Researcher: The target is the DUF3024 domain-containing protein from Paenibacillus, and the binder is a nanobody. Both chains are numbered sequentially as shown, which matters for the antibody numbering.

Target sequence: MDDFTKKRIMKIMDSYTQNKVPVHLKNQIKVSYKIRGNNVTLIEERQGYKSDIWVQMPVAQFRIDEKRKWKVYWQDSKNKWHFIDDIEPNEDFETQLKIVDEGHNGMFWG
Starting binder sequence: QVQLVESGGGLVQVGGSLRLSCVVSGSVPSSNVMGWYRQAPGKRREMVADILWRDLTFYAGSVKGRFTISRDNAKKTSYLQMNNVKPEDTGVYYCRLHQFESYWGQGTQVTVSS

This is the structural model for those sequences.
Amino acid sequence: MDDFTKKRIMKIMDSYTQNKVPVHLKNQIKVSYKIRGNNVTLIEERQGYKSDIWVQMPVAQFRIDEKRKWKVYWQDSKNKWHFIDDIEPNEDFETQLKIVDEGHNGMFWG
Amino acid sequence: QVQLVESGGGLVQVGGSLRLSCVVSGSVPSSNVMGWYRQAPGKRREMVADILWRDLTFYAGSVKGRFTISRDNAKKTSYLQMNNVKPEDTGVYYCRLHQFESYWGQGTQVTVSS
């Protein structure tokens, strides 16, 4: 994705991930994101059994296509990503993030 | 507009049990964090328990093993089951909802008597 779009996504995701978890719980659970090419991955992290290791669990992935529309993907138990047919691709990233935040019938955060 | 209403407070004997409820009105995403806090006279408000998405729970050390937080998403309600209560559990109990910012209920009084 272009540098302007990437910087806008970083602003949105920095704010979202910083405010998702109450401050007093941030030493036990974190929400973060990664950008790789055209992909934005929303991640939940928890301290593992041996407290010095953080286990990452992907929540959702947003992929911008050649028409500059964001598609929403979920990850199955075999770590394969699947496009979500009933979430329309949309130019507005914040619209797609809101759908994921609201859970989409328990698919996310459920 | 999000509103929280606690109920179930009152007088309880040492060693007894009490169940608090908090009903949330308004639209909230399933990814919220609900919690219970308490404040004794002359003390700061302290965390008691939190319940997150997928029913992940966290407890203050002073209540672990005695209190249980739970929720019913269909009723938009969180519960705090207080068992084996002690005099130091006396205080005003507040329900909390966290969705980017925190919303608080009005509080319900719990008084533990001998």

Where does the binder sit?

Modeller: On a surface of the target built from helix residues S15, N19, H24, L25, D101 and E102, strand residues I29, V31, E44, R46 and M57, and the loops around K20 to P22, Q28 and G103 to G110. It offers both greasy patches and charges. Every structure and binding effect here is computed, not measured, so whether any design really binds is unknown.

Researcher: The first round combines R to T at position 54, F to Y at position 58 and H to G at position 98. What do the old residues do?

Modeller: In CDR2, R54 forms a salt bridge with the target's E44, and F58 packs against L25 and Q28. In CDR3, the H98 side chain hydrogen-bonds to the backbone of N19 and packs on P22. The triple edit is strongly disfavored by the calculation, and the parent stays. The model gives no reliable placement, so there are no new contacts to read. Losing the arginine's charge and the histidine's polar ring may both hurt, but the edits aren't separated.

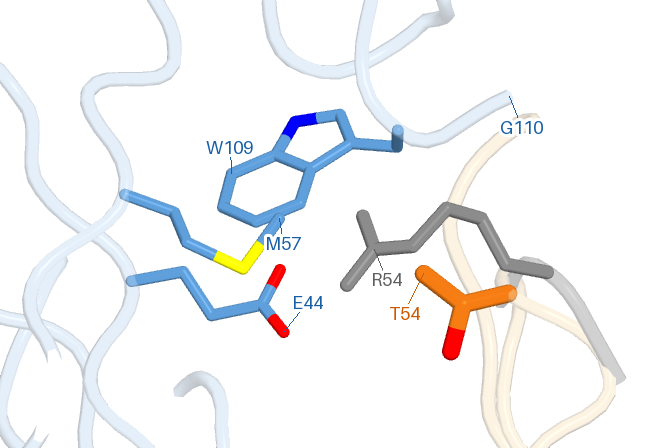
R to T at position 54, laid onto the earlier design's pose, near target residues E44, M57, W109 and G110; old side chain gray, new one orange, target residues blue. In every panel, a dashed line is a polar contact in that particular model; the text follows the consensus of the predictions, so the two can differ.

Researcher: From the same parent, what about S to D at position 31 with F to Y at position 58?

Modeller: S31, in CDR1, is busy: its backbone hydrogen-bonds to the target's K20, its side chain bonds to K20 and D101, and it packs on W109. F58 is the residue on L25 and Q28. Predicted binding is greatly reduced, and the parent stays. The binding pose is too uncertain to interpret. A new negative charge near the target's D101 could be repelled, although K20 is also close and the two edits came together.

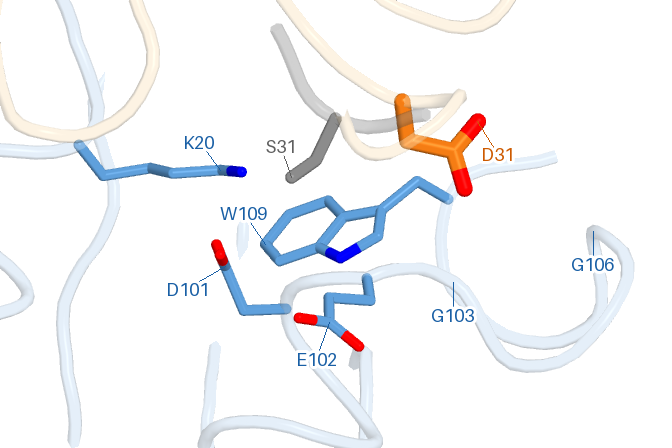
S to D at position 31, with target residues K20, D101, E102, G103, G106 and W109.

Researcher: Now L to K at position 52 and R to Y at position 54?

Modeller: Both are in CDR2. L52 packs on the target's L25 and I29, while R54 holds the salt bridge with E44. The pair ranks far lower than the parent, which is kept. Again the new side chains can't be placed with confidence. Lysine brings charge to a greasy patch and tyrosine removes the partner for E44, so either could contribute.

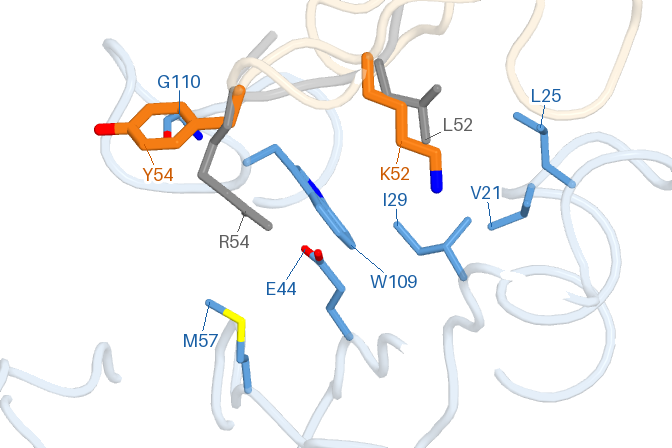
L to K at position 52 and R to Y at position 54, laid onto the earlier design's pose, with target residues V21, L25, I29, E44, M57, W109 and G110.

Researcher: And S to V at position 30 with S to D at position 31?

Modeller: S30 only brushes the target's E102, G103 and F108; S31 carries the hydrogen bonds to K20 and D101. The double edit is expected to be a much weaker binder, so the parent stands. No trustworthy interface comes out of the model. Repulsion between D31 and D101 remains a possible factor, but V30 can't be cleared or blamed.

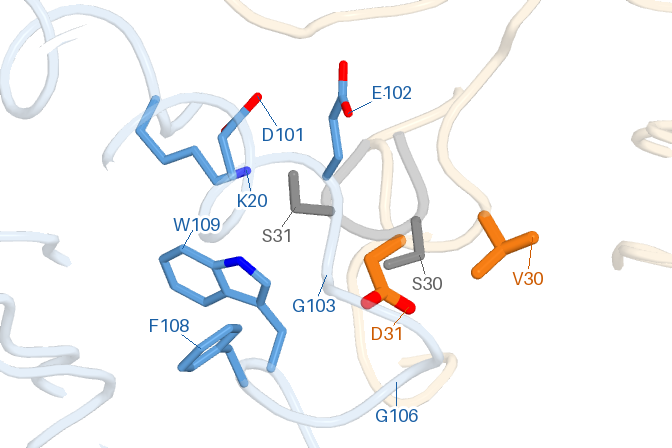
S to V at position 30 and S to D at position 31, with target residues K20, D101, E102, G103, G106, F108 and W109.

Researcher: Next, P to S at position 29 and, again, F to Y at position 58?

Modeller: P29, in CDR1, packs on the target's E102, and F58 on L25 and Q28. This pair is favored by the calculation, and both edits carry forward. S29 still packs on E102, while Y58 keeps its contacts and adds I29. Tyrosine retains the aromatic ring, which may explain why it suits this patch, though the gain can't be assigned to either edit.

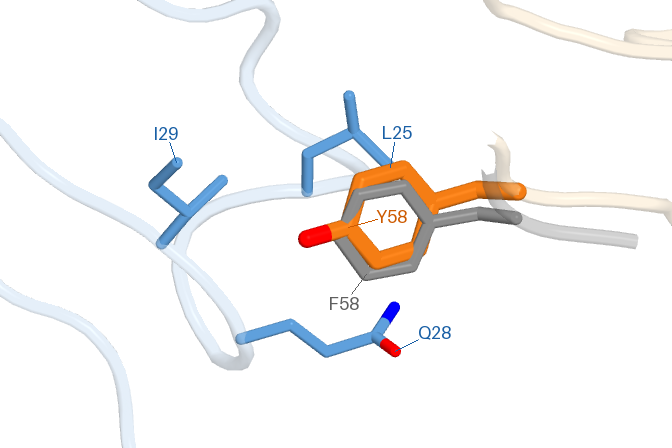
F to Y at position 58, with target residues L25, Q28 and I29.

Researcher: With S29 and Y58 in the parent, what do L to Y at position 56, R to Y at position 96 and Q to K at position 99 do?

Modeller: L56, in CDR2, packs on the target's R46. In CDR3, R96 grazes P22 and Q99 grazes K20. Predicted binding is greatly improved, and all three edits join the parent. Y56 now packs on I29, E44 and R46 and hydrogen-bonds to E44; Y96 packs on H24 and hydrogen-bonds to it; K99 still has only marginal contact. Tyrosine's mix of ring and hydroxyl plausibly suits these mixed surfaces, but no single edit earns the credit.

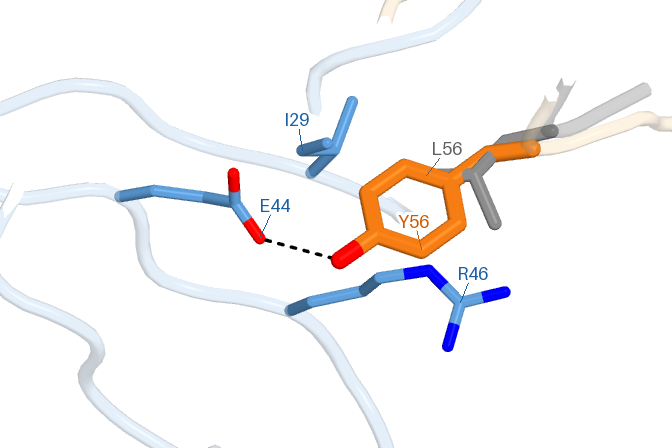
L to Y at position 56, with target residues I29, E44 and R46.

Researcher: Would V to Y at position 33 add another useful tyrosine?

Modeller: V33, in CDR1, packs on the target's P22. The edit ranks far lower, and the parent is unchanged. Y33 still reaches P22, but the binder's Y37 loses its contacts with H24, and D50 no longer packs there. The larger side chain probably disturbs its neighbors.

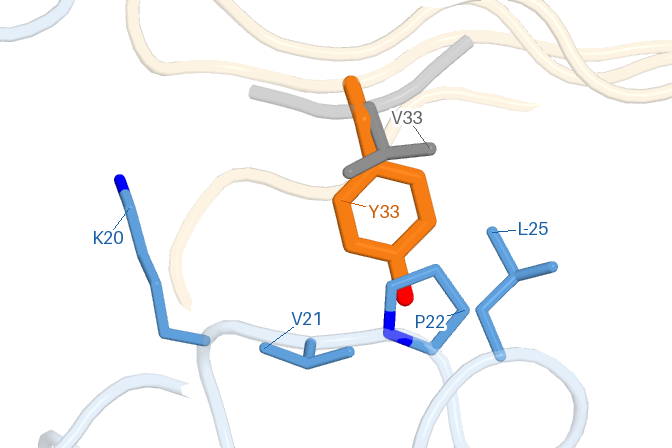
V to Y at position 33, with target residues K20, V21, P22 and L25.

Researcher: What about three CDR2 edits together: R to E at position 54, Y to M at position 56 and Y to E at position 58?

Modeller: R54 has its salt bridge with the target's E44, Y56 packs on I29, E44 and R46 and bonds to E44, and Y58 packs on L25 and Q28. The combination is heavily disfavored by the calculation, so none is kept. The predicted complex is too unsure to give new contacts. E54 would set negative against negative at E44, a likely problem, but the other two edits may matter as well.

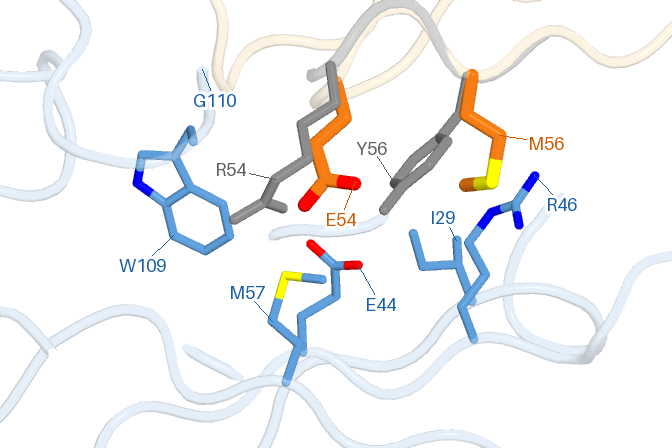
R to E at position 54 and Y to M at position 56, laid onto the earlier design's pose, with target residues I29, E44, R46, M57, W109 and G110.

Researcher: And D to Y at position 50?

Modeller: D50, in CDR2, hydrogen-bonds to the target's H24 and packs on H24 and L25. Predicted binding is reduced, and D50 stays. Y50 keeps those contacts and gains P22, yet the binder's Y96 loses its hold on H24. The bulkier ring may crowd Y96 out, so the extra contact doesn't pay.

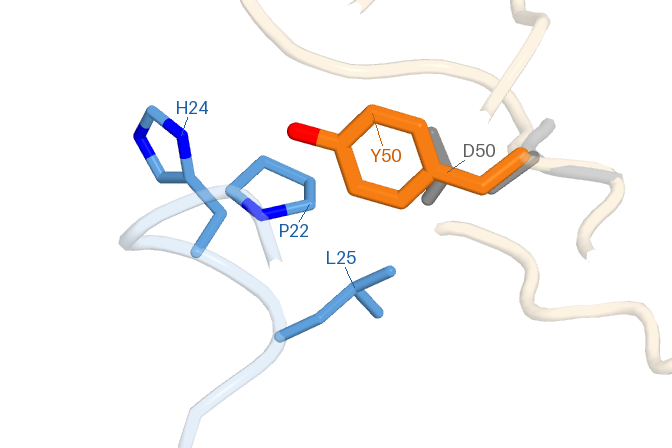
D to Y at position 50, with target residues P22, H24 and L25.

Researcher: Position 30 again, this time S to F alone?

Modeller: S30 barely meets the target's F108 and W109. The edit ranks higher than the parent, so F30 is carried forward. F30 packs on N105 and G106, and Y58 regains I29, while Y96 loses its hydrogen bond to H24 but still packs there. The larger aromatic surface is a plausible source of the gain.

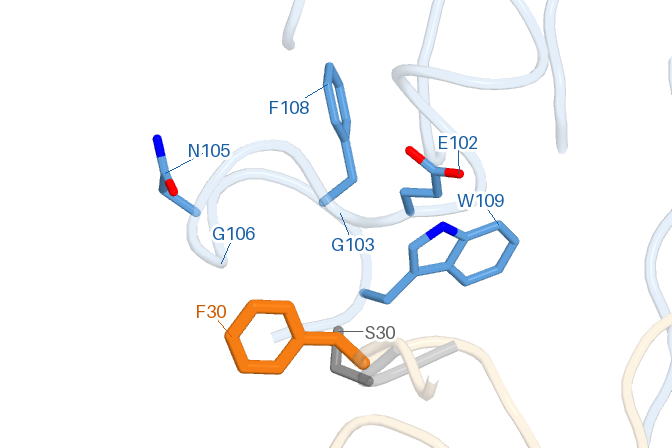
S to F at position 30, with target residues E102, G103, N105, G106, F108 and W109.

Researcher: Does S to F also work next door, at position 31?

Modeller: S31 makes backbone and side-chain hydrogen bonds to the target's K20, and side-chain bonds to D101. F31 is expected to be a weaker binder, and the parent remains. It has no lasting contact with the target, and S29 loses its contacts with D101 and E102. Phenylalanine's side chain can't replace serine's hydrogen bonds, a likely part of the loss.

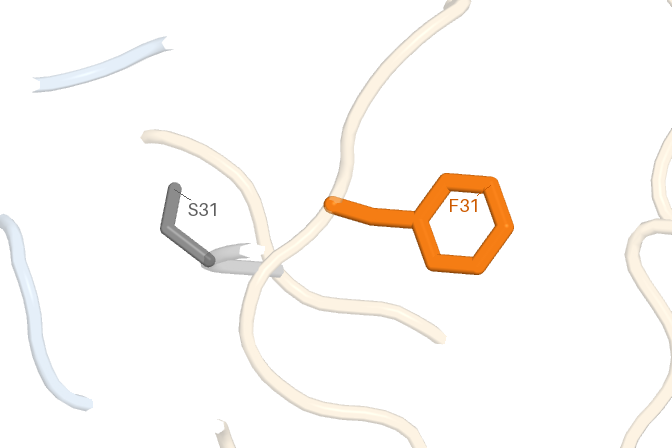
S to F at position 31, with the old binder laid onto the new pose and no target residue close enough to be drawn.

Researcher: How about S to T at position 29 with K to F at position 99?

Modeller: In the parent, the S29 side chain hydrogen-bonds to the backbone of the target's D101 and packs on E102; K99 only skims N19 and K20. The pair ranks lower and isn't adopted. T29 keeps E102 but not the bond to D101, F99 merely grazes D101, and Y96 regains its bond to H24. The lost S29 bond may count, but the edits aren't separated.

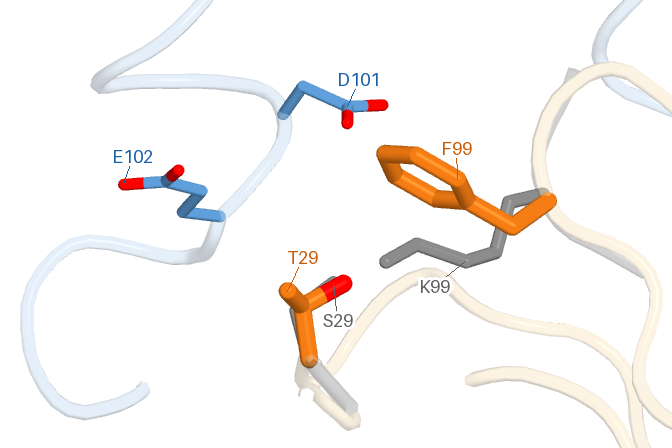
S to T at position 29 and K to F at position 99, with target residues D101 and E102.

Researcher: Can L to K at position 52 be judged by itself?

Modeller: Yes. L52 still packs on the target's L25 and I29. Alone, the edit leaves predicted binding greatly reduced, so L52 stays. K52 has no dependable pose to describe. A charged side chain is probably a poor match for two greasy partners.

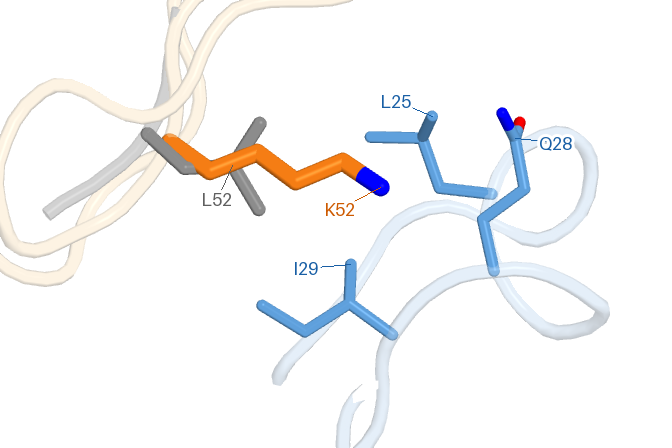
L to K at position 52, laid onto the earlier design's pose, with target residues L25, Q28 and I29.

Researcher: What happens with S to P at position 31 and Y to W at position 58?

Modeller: S31 provides the bonds to the target's K20 and D101, and Y58 packs on L25, Q28 and I29. The pair is strongly disfavored by the calculation, and the parent holds. W58 keeps its packing and even gains a hydrogen bond to Q28, but P31 has no stable contact, and F30 drops N105 and G106. Proline's side chain can't hydrogen-bond, which may weigh more than the gain at 58, though the edits came together.

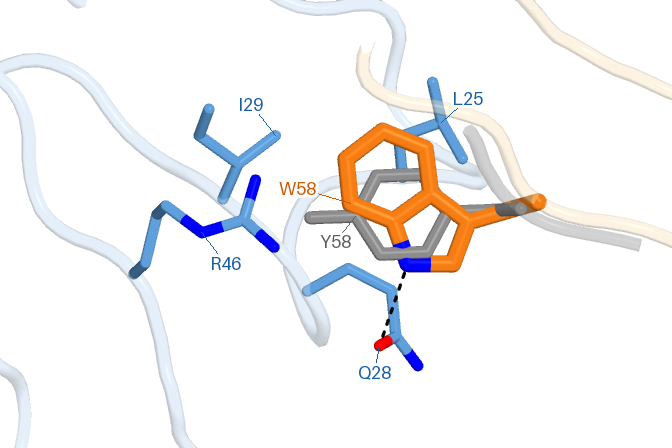
Y to W at position 58, with target residues L25, Q28, I29 and R46.

Researcher: And R to N at position 54, on its own?

Modeller: R54 has the salt bridge with the target's E44, packs on M57 and shares a backbone-to-backbone hydrogen bond with W109. N54 is expected to be a weaker binder, and R54 is retained. The backbone bond survives and G110 is touched, but the salt bridge and M57 are gone. Asparagine is shorter and uncharged, which fits the loss.

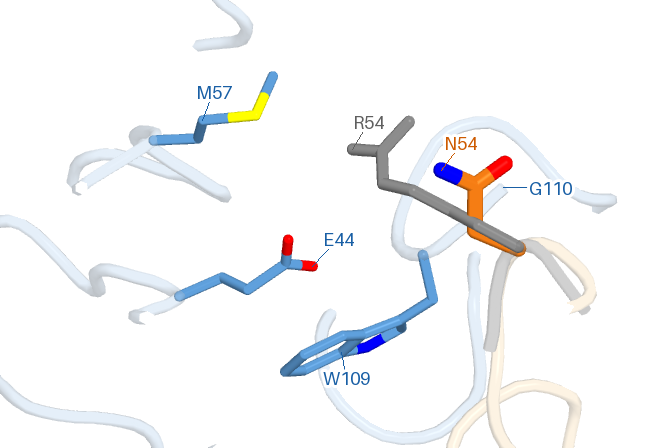
R to N at position 54, with target residues E44, M57, W109 and G110.

Researcher: Is the ring at position 30 needed? Try F to A.

Modeller: F30 packs on the target's N105 and G106. Predicted binding is essentially unchanged, so the parent keeps F30. A30 has no firm contact with the target at all. The ring's contacts therefore seem to add little, and they don't explain why F30 ranks above the original serine.

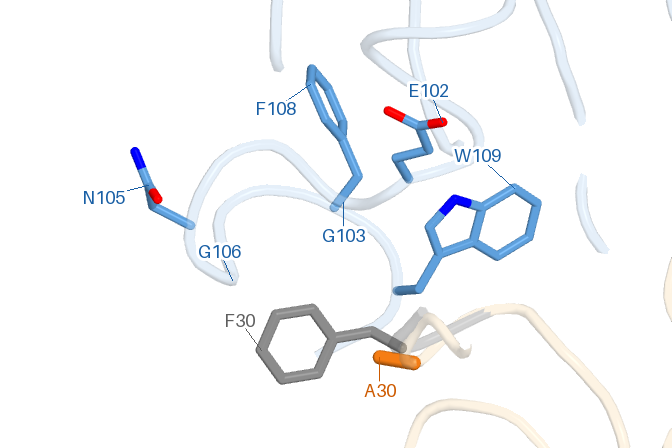
F to A at position 30, with target residues E102, G103, N105, G106, F108 and W109.

Researcher: Then R to Q at position 54 with Y to F at position 56?

Modeller: R54 pairs with the target's E44, and Y56 packs on I29, E44 and R46 with a hydrogen bond to E44. Together the edits rank lower, and neither is kept. Q54 touches only G110, F56 only R46, and the binder's W53 loses K20, V21 and V31. Both edits remove a polar or charged link to E44, a reasonable shared cause.

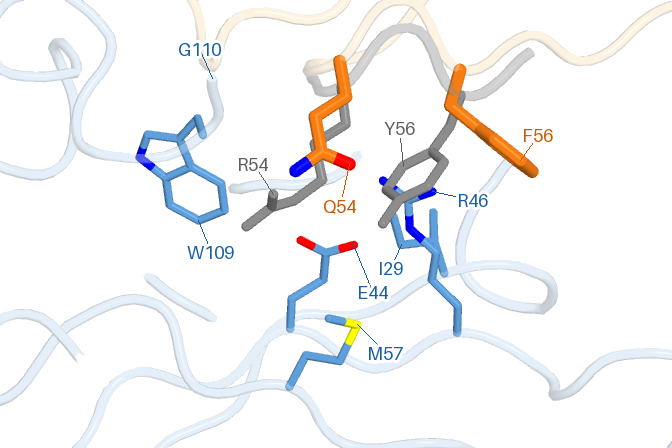
R to Q at position 54 and Y to F at position 56, with target residues I29, E44, R46, M57, W109 and G110.

Researcher: And H to V at position 98?

Modeller: The H98 side chain hydrogen-bonds to the backbone of the target's N19 and packs on V21 and P22. Predicted binding falls a long way, and H98 stays. V98 just grazes N19 and K20. Valine's side chain can't form the hydrogen bond, which probably contributes.

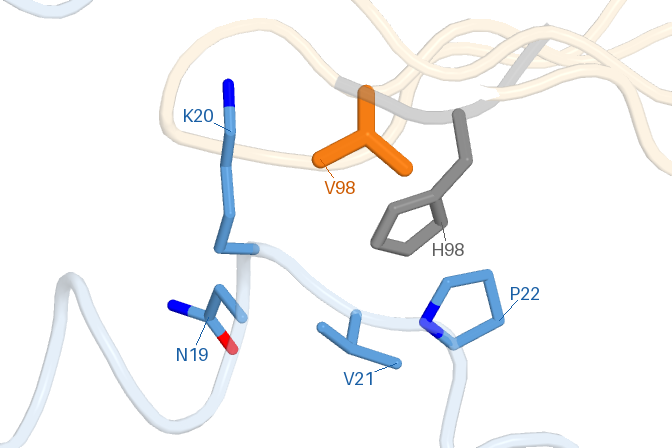
H to V at position 98, with target residues N19, K20, V21 and P22.

Researcher: So which design ranks best overall?

Modeller: The parent from the S to F edit at position 30. It carries S29, F30, Y56, Y58, Y96 and K99, and is predicted to bind far better than the start.

Final binder sequence: QVQLVESGGGLVQVGGSLRLSCVVSGSVSFSNVMGWYRQAPGKRREMVADILWRDYTYYAGSVKGRFTISRDNAKKTSYLQMNNVKPEDTGVYYCYLHKFESYWGQGTQVTVSS

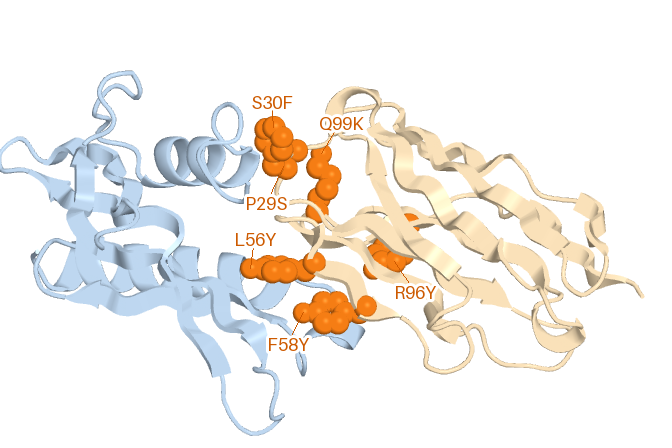
The whole final complex, target pale blue and binder pale orange, with the side chains that differ from the start as orange spheres.

Researcher: What does this target want from a binder?

Modeller: The predictions favor keeping a small, hydrogen-bonding serine at 31 for K20 and D101; phenylalanine alone ranks lower there, and the proline and aspartate combinations do too. They favor a greasy leucine at 52 over L25 and I29, never lysine, and a long, positive arginine at 54 for E44. Histidine at 98 suits N19 and P22. V33 and D50 are best left alone, since tyrosine at either upsets contacts with H24.

Tyrosines at 56, 58 and 96 belong to favored combinations, but their separate shares are unknown, as is that of serine at 29. Position 30 is forgiving: phenylalanine and alanine rank about equally. K99 has little contact, so its value is unclear. And a single gained contact is a poor guide: Y96 regains its bond to H24 in several lower-ranked designs.